The target is a VOC domain-containing protein from Alphaproteobacteria, or possibly one domain of it.

Target sequence: MPKFINHVDHVAYLSSWENLDANIAHLEAVTGATLDRNEKPEQGAVICVDWSAGLEVVAPLPGGSPEGAALRARLESHGEGVVAVIYGVEDLEAHKAKLEAKGYEIGPLMGGERGEPWTNILLRERFGPPIMGTWTVFSEIDYDEGLIRYVDVKEMARAE

Starting binder sequence: SLFFLYLQYMDLMPKNDPDDPETIKKAVEIDKSFAEKYPGEPPSDEDVASIVRYVVANFGLDVDPEEVIKQILKLR

This is the structural model for those sequences.
Amino acid sequence: MPKFINHVDHVAYLSSWENLDANIAHLEAVTGATLDRNEKPEQGAVICVDWSAGLEVVAPLPGGSPEGAALRARLESHGEGVVAVIYGVEDLEAHKAKLEAKGYEIGPLMGGERGEPWTNILLRERFGPPIMGTWTVFSEIDYDEGLIRYVDVKEMARAE
Amino acid sequence: SLFFLYLQYMDLMPKNDPDDPETIKKAVEIDKSFAEKYPGEPPSDEDVASIVRYVVANFGLDVDPEEVIKQILKLR
């Protein structure tokens, strides 16, 4: 039986650095989320996330570093807003193989051993084909850790 | 990390640009830039191939991904 995604894990917004504080404040006020900020100079960005809420906001750091160039270019071409949707999967390599059998190209493996233990569990990822102008990411998530509510794909299909 | 290389290919490669030599030149510059910033963790040949194939296929670049890969790997 072909694998289906388990759930939409989170949505990532792209913010300019200049608007980040206001954008976070507005997002938190509307949703009740509390985003933890993590500056990542090696990625040229600040990454703000509330894992339980499924919300991420990324912004390029000021100063024009080469690491932030791609995010700055995306801001110039598309503005602020939803930039990616991240889909949770049980078996990333099996999901990749099924998409390749359909003729899609899937990106290289990202994450795993590159962060703190909890981010490695949540950030073992591959880029998939973009959907309606947004980036697509498939994230292999350790559903046994209980960090994220899990939905059995078969039970999703039987929801009547 | 590969995430930055990935993003650099997505935004720096010309989209729908018929100028194949310029696209290859930019891809080589991106690979060299990554190697200069991350000398302890350069992307493998397989990673480069995967990134280029992904970007060409998913962003509609008018280039042969195998030629781009060949030139990058030749110049590493």

The target's site combines a largely nonpolar patch (Pro108, Met110, Phe127, Pro130, Trp135) with exposed backbone groups and the acidic Glu42, Glu67 and Glu105. The binder meets it mainly through helices 1 and 3. All structures and changes in binding here are computed, not measured. Each trial substitutes binder residues in the incumbent, the best design so far.

## Trial 1: Position 6

What does Tyr6→Arg do in helix 1?

Prediction: Affinity decreases, and the starting design remains the incumbent. Tyr6 rests against the target's Gly107, Pro108 and Phe127, whereas the arginine variant cannot be placed reliably. A flexible, charged chain probably suits this nonpolar surface poorly.

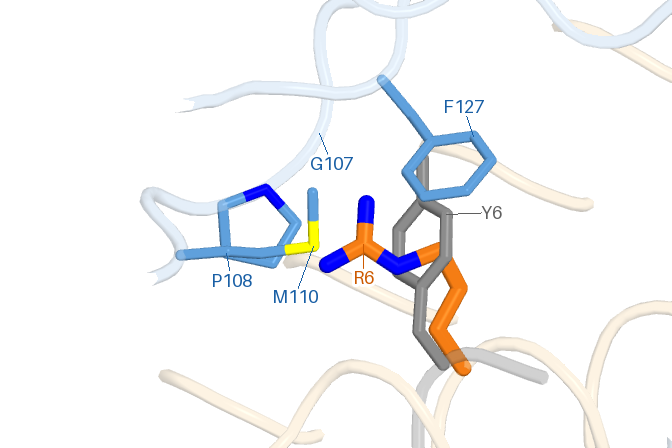
Tyr6→Arg near target Gly107, Pro108, Met110 and Phe127, with the old side chain gray, the new one orange and target residues blue. Each close-up shows one of several predicted models, with close polar atoms joined by dashes; the discussion ignores those that don't recur across predictions.

## Trial 2: Position 41

Does shortening a loop residue, Glu41→Asp, matter?

Prediction: Binding is essentially unchanged, so the incumbent stays. Glu41 has no consistent partner, while aspartate forms a salt bridge with target Arg114. Exposed ion pairs often yield little, since water already solvates both charges.

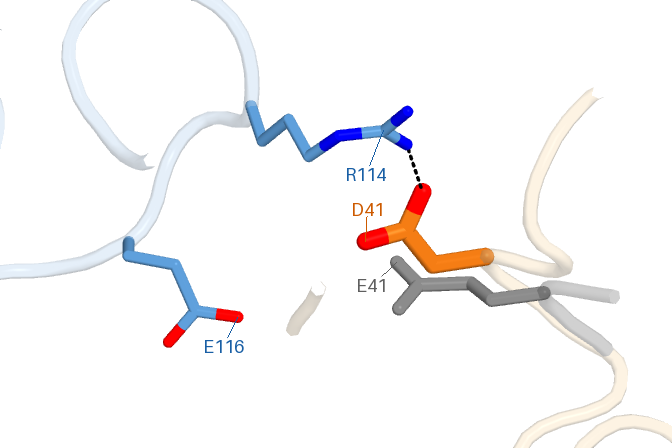
Glu41→Asp beside target Arg114 and Glu116.

## Trial 3: Position 59

What follows from adding a hydroxyl in helix 3, with Phe59→Tyr?

Prediction: The variant binds better and becomes the incumbent. Phenylalanine lies against target Pro130, while tyrosine only grazes target Trp135. These contacts do not explain the gain.

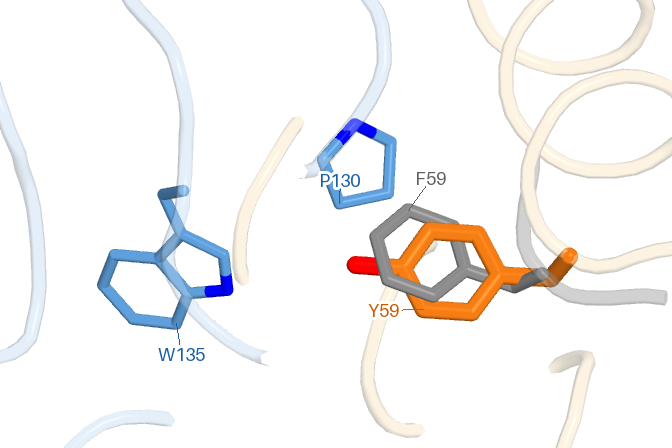
Phe59→Tyr beside target Pro130 and Trp135.

## Trial 4: Positions 8 and 54

How do Gln8→Met in helix 1 and Tyr54→Phe in helix 3 fare together?

Prediction: Affinity falls, and neither is kept. Met8 gives up glutamine's hydrogen bond to the target's Pro66 backbone and just brushes Ala70. Phe54 preserves tyrosine's packing but loses its bond to the target's Gly128 backbone. Binder Lys37 also loses its salt bridge to target Glu67. Any of these polar losses could contribute.

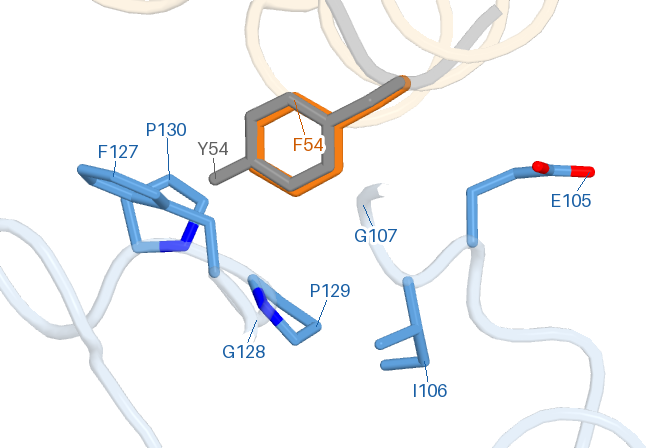
Tyr54→Phe among target Glu105, Ile106, Gly107, Phe127 and Gly128.

## Trial 5: Position 4

What happens with Phe4→Leu in helix 1?

Prediction: The design binds worse and is set aside. Phenylalanine only skims target Glu42 and Glu67, while leucine settles against Gln43 and Glu67. Binder Tyr38 gains a hydrogen bond to Glu67, but binder Lys37 loses both its packing and its salt bridge there, which may outweigh the new contacts.

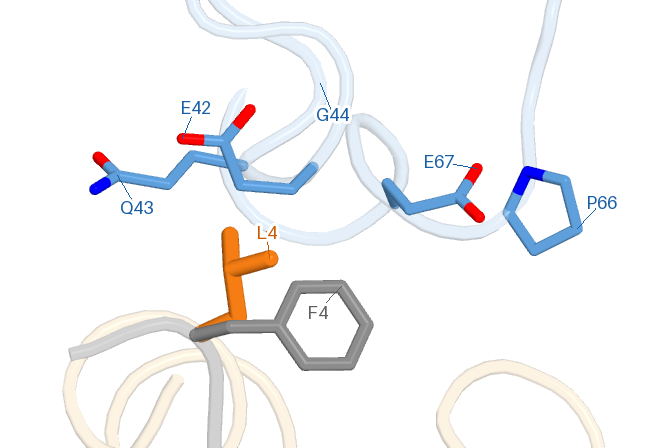
Phe4→Leu near target Glu42, Gln43 and Glu67.

## Trial 6: Position 6

How does Tyr6→Arg fare now that the binder carries Tyr59?

Prediction: Affinity drops sharply, so Tyr6 stays. In this incumbent, the tyrosine also reaches target Met110 and hydrogen-bonds to the Pro108 backbone. Arginine again leaves no dependable model of the complex, consistent with this patch disfavoring charge.

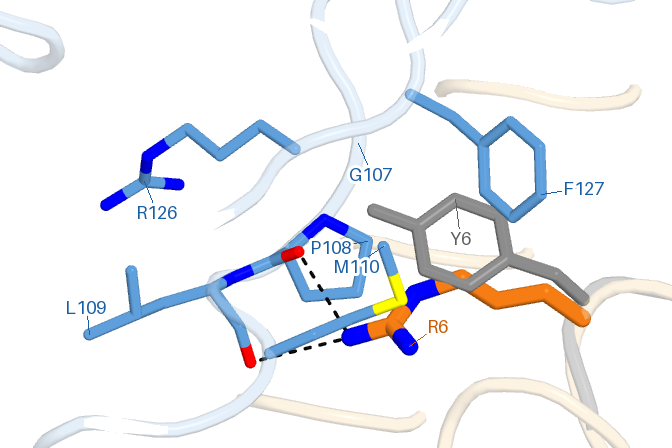
Tyr6→Arg near target Pro108, Met110 and Phe127.

## Trial 7: Positions 2 and 3

What comes of pairing Leu2→Met with Phe3→Leu at the start of helix 1?

Prediction: Affinity increases, and both enter the incumbent. Met2 keeps leucine's contact with target Pro108 and adds Met110, while Leu3 meets Met110 and Phe127 as phenylalanine did. Binder Tyr6 gains a hydrogen bond to the target's Phe127 backbone. The pair may fit the patch more closely, though neither can be credited alone.

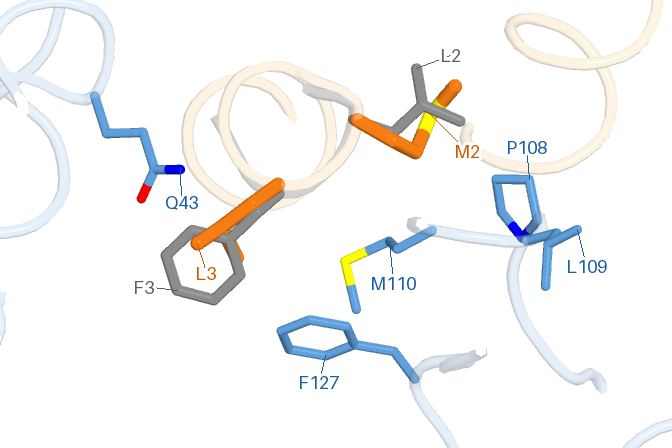
Leu2→Met and Phe3→Leu beside target Pro108, Met110 and Phe127.

## Trial 8: Positions 4 and 57

What if Phe4→Glu in helix 1 accompanies Ala57→Arg in helix 3?

Prediction: The variant binds far worse and is dropped. Phe4 touches target Glu67 and Ala57 touches target Glu105, but the variant's placement is uncertain. Glu4 might repel Glu67, or Arg57 might be too bulky despite its complementary charge.

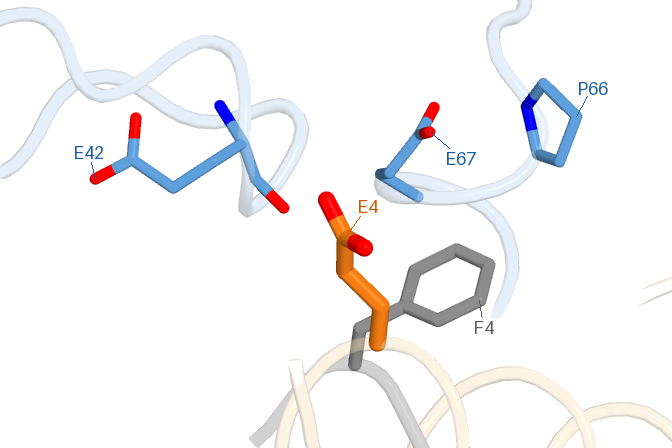
Phe4→Glu near target Glu42, Pro66 and Glu67.

## Trial 9: Positions 10 and 53

How does the binder respond to Met10→Lys in helix 1 with Arg53→Tyr in helix 3?

Prediction: Affinity decreases greatly, and the incumbent stands. Met10 nestles against target Phe127 and Trp135, and Arg53 lies along target Glu105. No reliable binding arrangement emerges for the variant. Adding charge beside the aromatic rings and removing it beside the glutamate are both plausible costs.

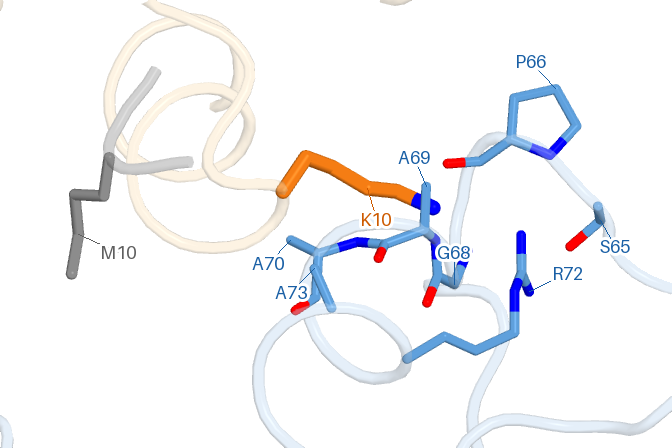
Met10→Lys, with the variant overlaid on the earlier design's pose, shown with target Pro66, Ala69, Ala70 and Ala73.

## Trial 10: Positions 13 and 51

What is the effect of Met13→Phe in helix 1 plus Ile51→Leu in helix 3?

Prediction: The design binds better, and both are carried forward. Neither residue at position 13 consistently touches the target, and Leu51 meets target Pro108 just as isoleucine did. Leucine's greater helix preference might help, but the contacts leave the gain unexplained.

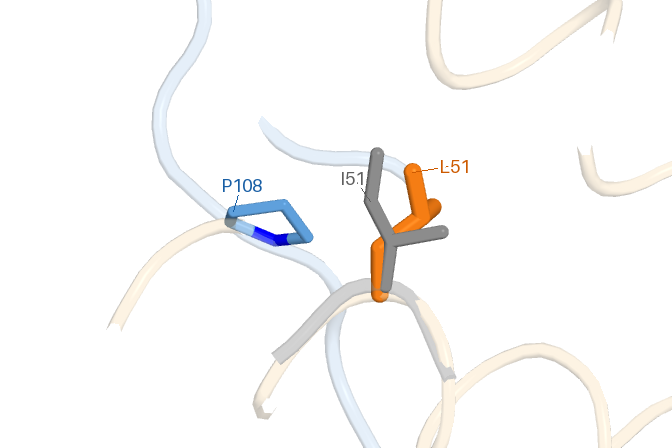
Ile51→Leu beside target Pro108.

## Trial 11: Positions 6 and 47

What results from Tyr6→Leu together with Asp47→Glu in helix 3?

Prediction: Binding is much weaker, so both are discarded. Tyr6 supplies broad packing and hydrogen bonds to the target's Pro108 and Phe127 backbone, whereas Asp47 scarcely reaches Pro108. The variant cannot be positioned with confidence. Leucine has no hydroxyl for such bonds, but Glu47 may share responsibility.

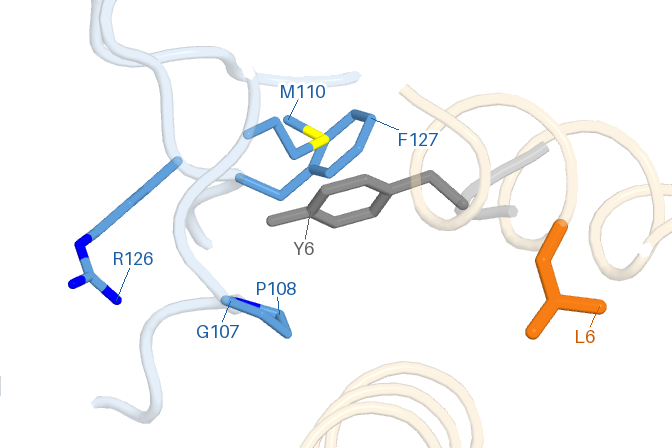
Tyr6→Leu near target Pro108, Met110 and Phe127.

## Trial 12: Positions 2 and 6

And if Tyr6→Leu comes with Met2→Leu instead?

Prediction: Affinity is about the same, and the incumbent is retained. Leu2 keeps methionine's contacts with target Pro108 and Met110. Leu6 still meets Met110 and Phe127 but makes neither backbone bond. Elsewhere, binder Phe34 gains contact with target Glu42, and binder Tyr38 trades its bond to the Glu42 backbone for bonds to target Glu67 and the Pro41 backbone. This rearrangement may compensate, so Tyr6 appears replaceable in some settings.

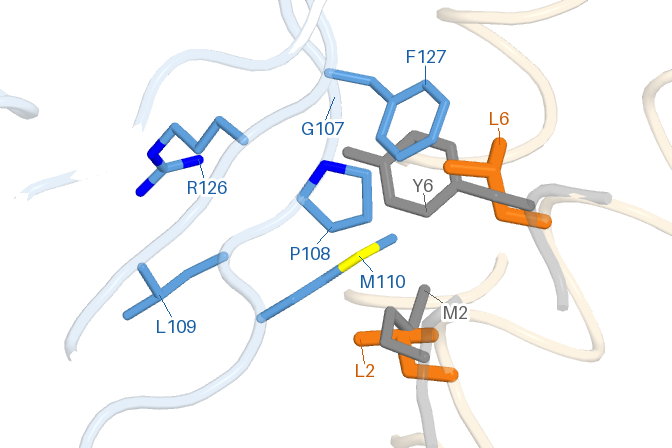
Tyr6→Leu and Met2→Leu beside target Pro108, Met110 and Phe127.

## Trial 13: Positions 6 and 9

How does Tyr6→Leu combine with Tyr9→Leu, one helical turn away?

Prediction: The variant binds worse and is not adopted. Of tyrosine's target partners, Leu6 keeps only Phe127, while position 9 has no lasting contact before or after. Binder Leu7 and Asp11 lose touch with target Leu71 and Ala70, respectively. Helix 1 seems less well seated, this time with nothing gained in return.

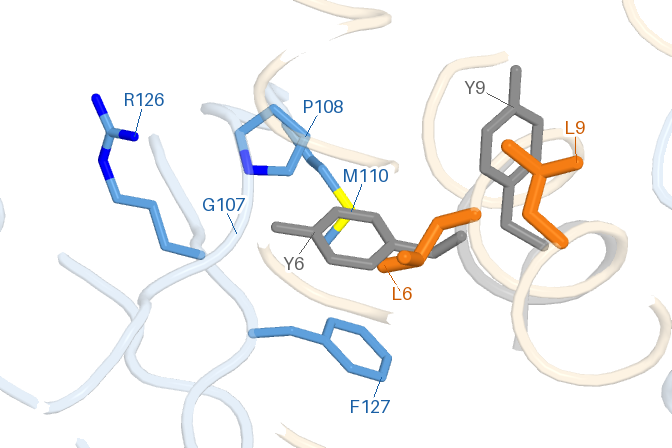
Tyr6→Leu and Tyr9→Leu, shown with target Pro108, Met110 and Phe127.

## Trial 14: Position 53

What does reversing a charge in helix 3, Arg53→Glu, do?

Prediction: Affinity falls steeply, so Arg53 stays. Arginine lies against target Glu105, though without a salt bridge, and the glutamate variant yields no trustworthy placement. Repulsion between neighboring acids is a likely cause.

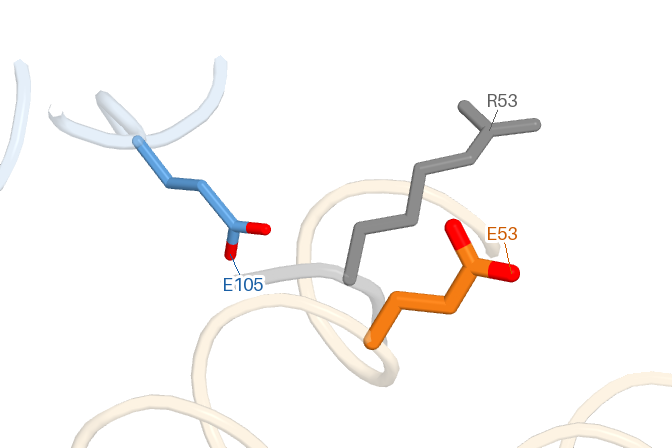
Arg53→Glu beside target Glu105.

## Trial 15: Positions 37 and 58

What about Lys37→Tyr in helix 2 with Asn58→Ala in helix 3?

Prediction: Affinity decreases, leaving the incumbent in place. Tyr37 still touches target Glu67 but cannot form lysine's salt bridge. Ala58 keeps target Pro130, losing Pro129 and asparagine's hydrogen bond to the Glu105 backbone. Binder Arg53 and Tyr54 also lose contact with Glu105. Either substitution could be responsible.

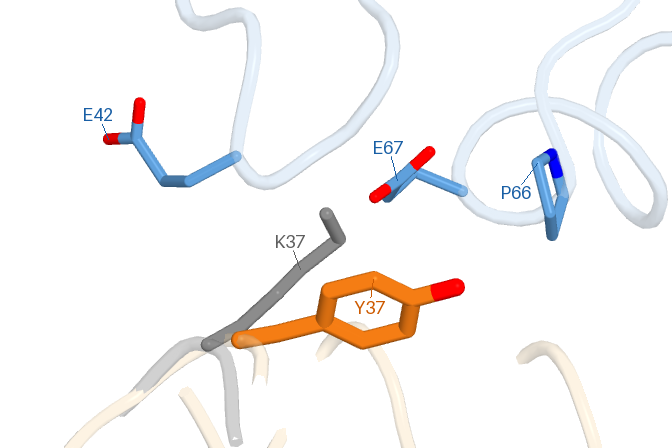
Lys37→Tyr near target Glu42, Pro66 and Glu67.

## Trial 16: Positions 37 and 58

How do Lys37→Arg and Asn58→His fare at the same positions?

Prediction: The design binds far worse, and neither is kept. Arg37 preserves the salt bridge to target Glu67. His58 touches only target Pro130, giving up Pro129 and the Glu105 backbone bond, and binder Tyr54 again loses Glu105. These recurring losses suggest that Asn58 matters, although it is never changed alone.

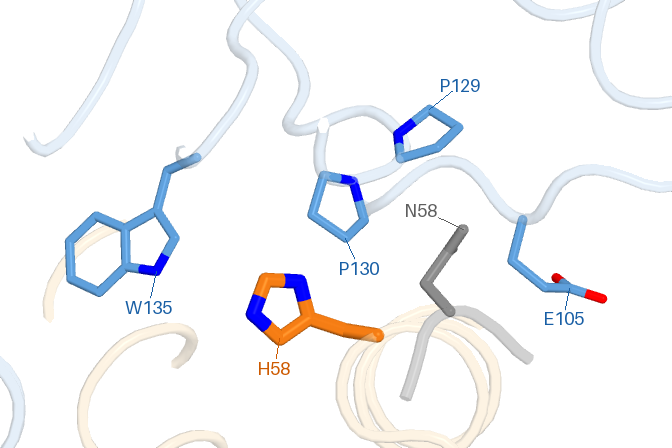
Asn58→His among target Glu105, Pro129, Pro130 and Trp135.

## What this target wants

The best design comes from trial 10 and carries Leu2→Met, Phe3→Leu, Met13→Phe, Ile51→Leu and Phe59→Tyr. It is predicted to bind far better than the start, with a confidently modelled interface.

Final binder sequence: SMLFLYLQYMDLFPKNDPDDPETIKKAVEIDKSFAEKYPGEPPSDEDVASLVRYVVANYGLDVDPEEVIKQILKLR

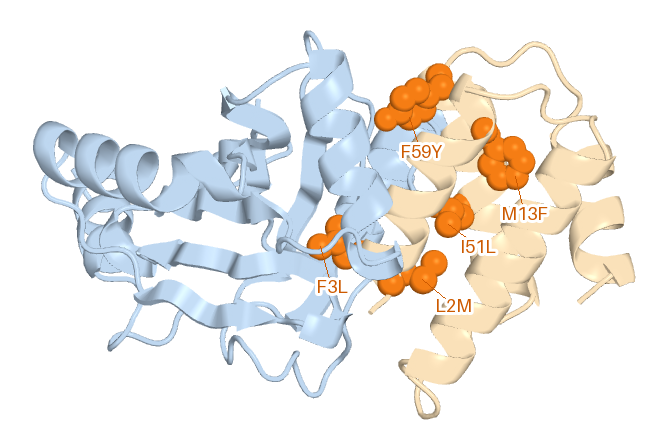
The final complex, with the target pale blue, the binder pale orange and side chains that differ from the start as orange spheres.

The predictions favor nonpolar side chains at binder positions 2, 3, 7, 10 and 51, covering the target's Pro108, Met110, Phe127, Leu71 and Trp135. Tyrosines at 6 and 54 combine packing with hydrogen bonds to the target's backbone, although leucine at 6 is tolerated in one combination. Tyrosine is also preferred to phenylalanine at 59, for unclear reasons.

Around that patch, the models favor binder Gln8 and Asn58 as backbone partners, Phe4 and Lys37 beside target Glu67, and Arg53 beside target Glu105. They argue against arginine at 6, leucine at 4 and glutamate at 53. Paired substitutions suggest, less firmly, avoiding charge at 4 and 10 and giving up the hydrogen bonds at 8, 54 and 58.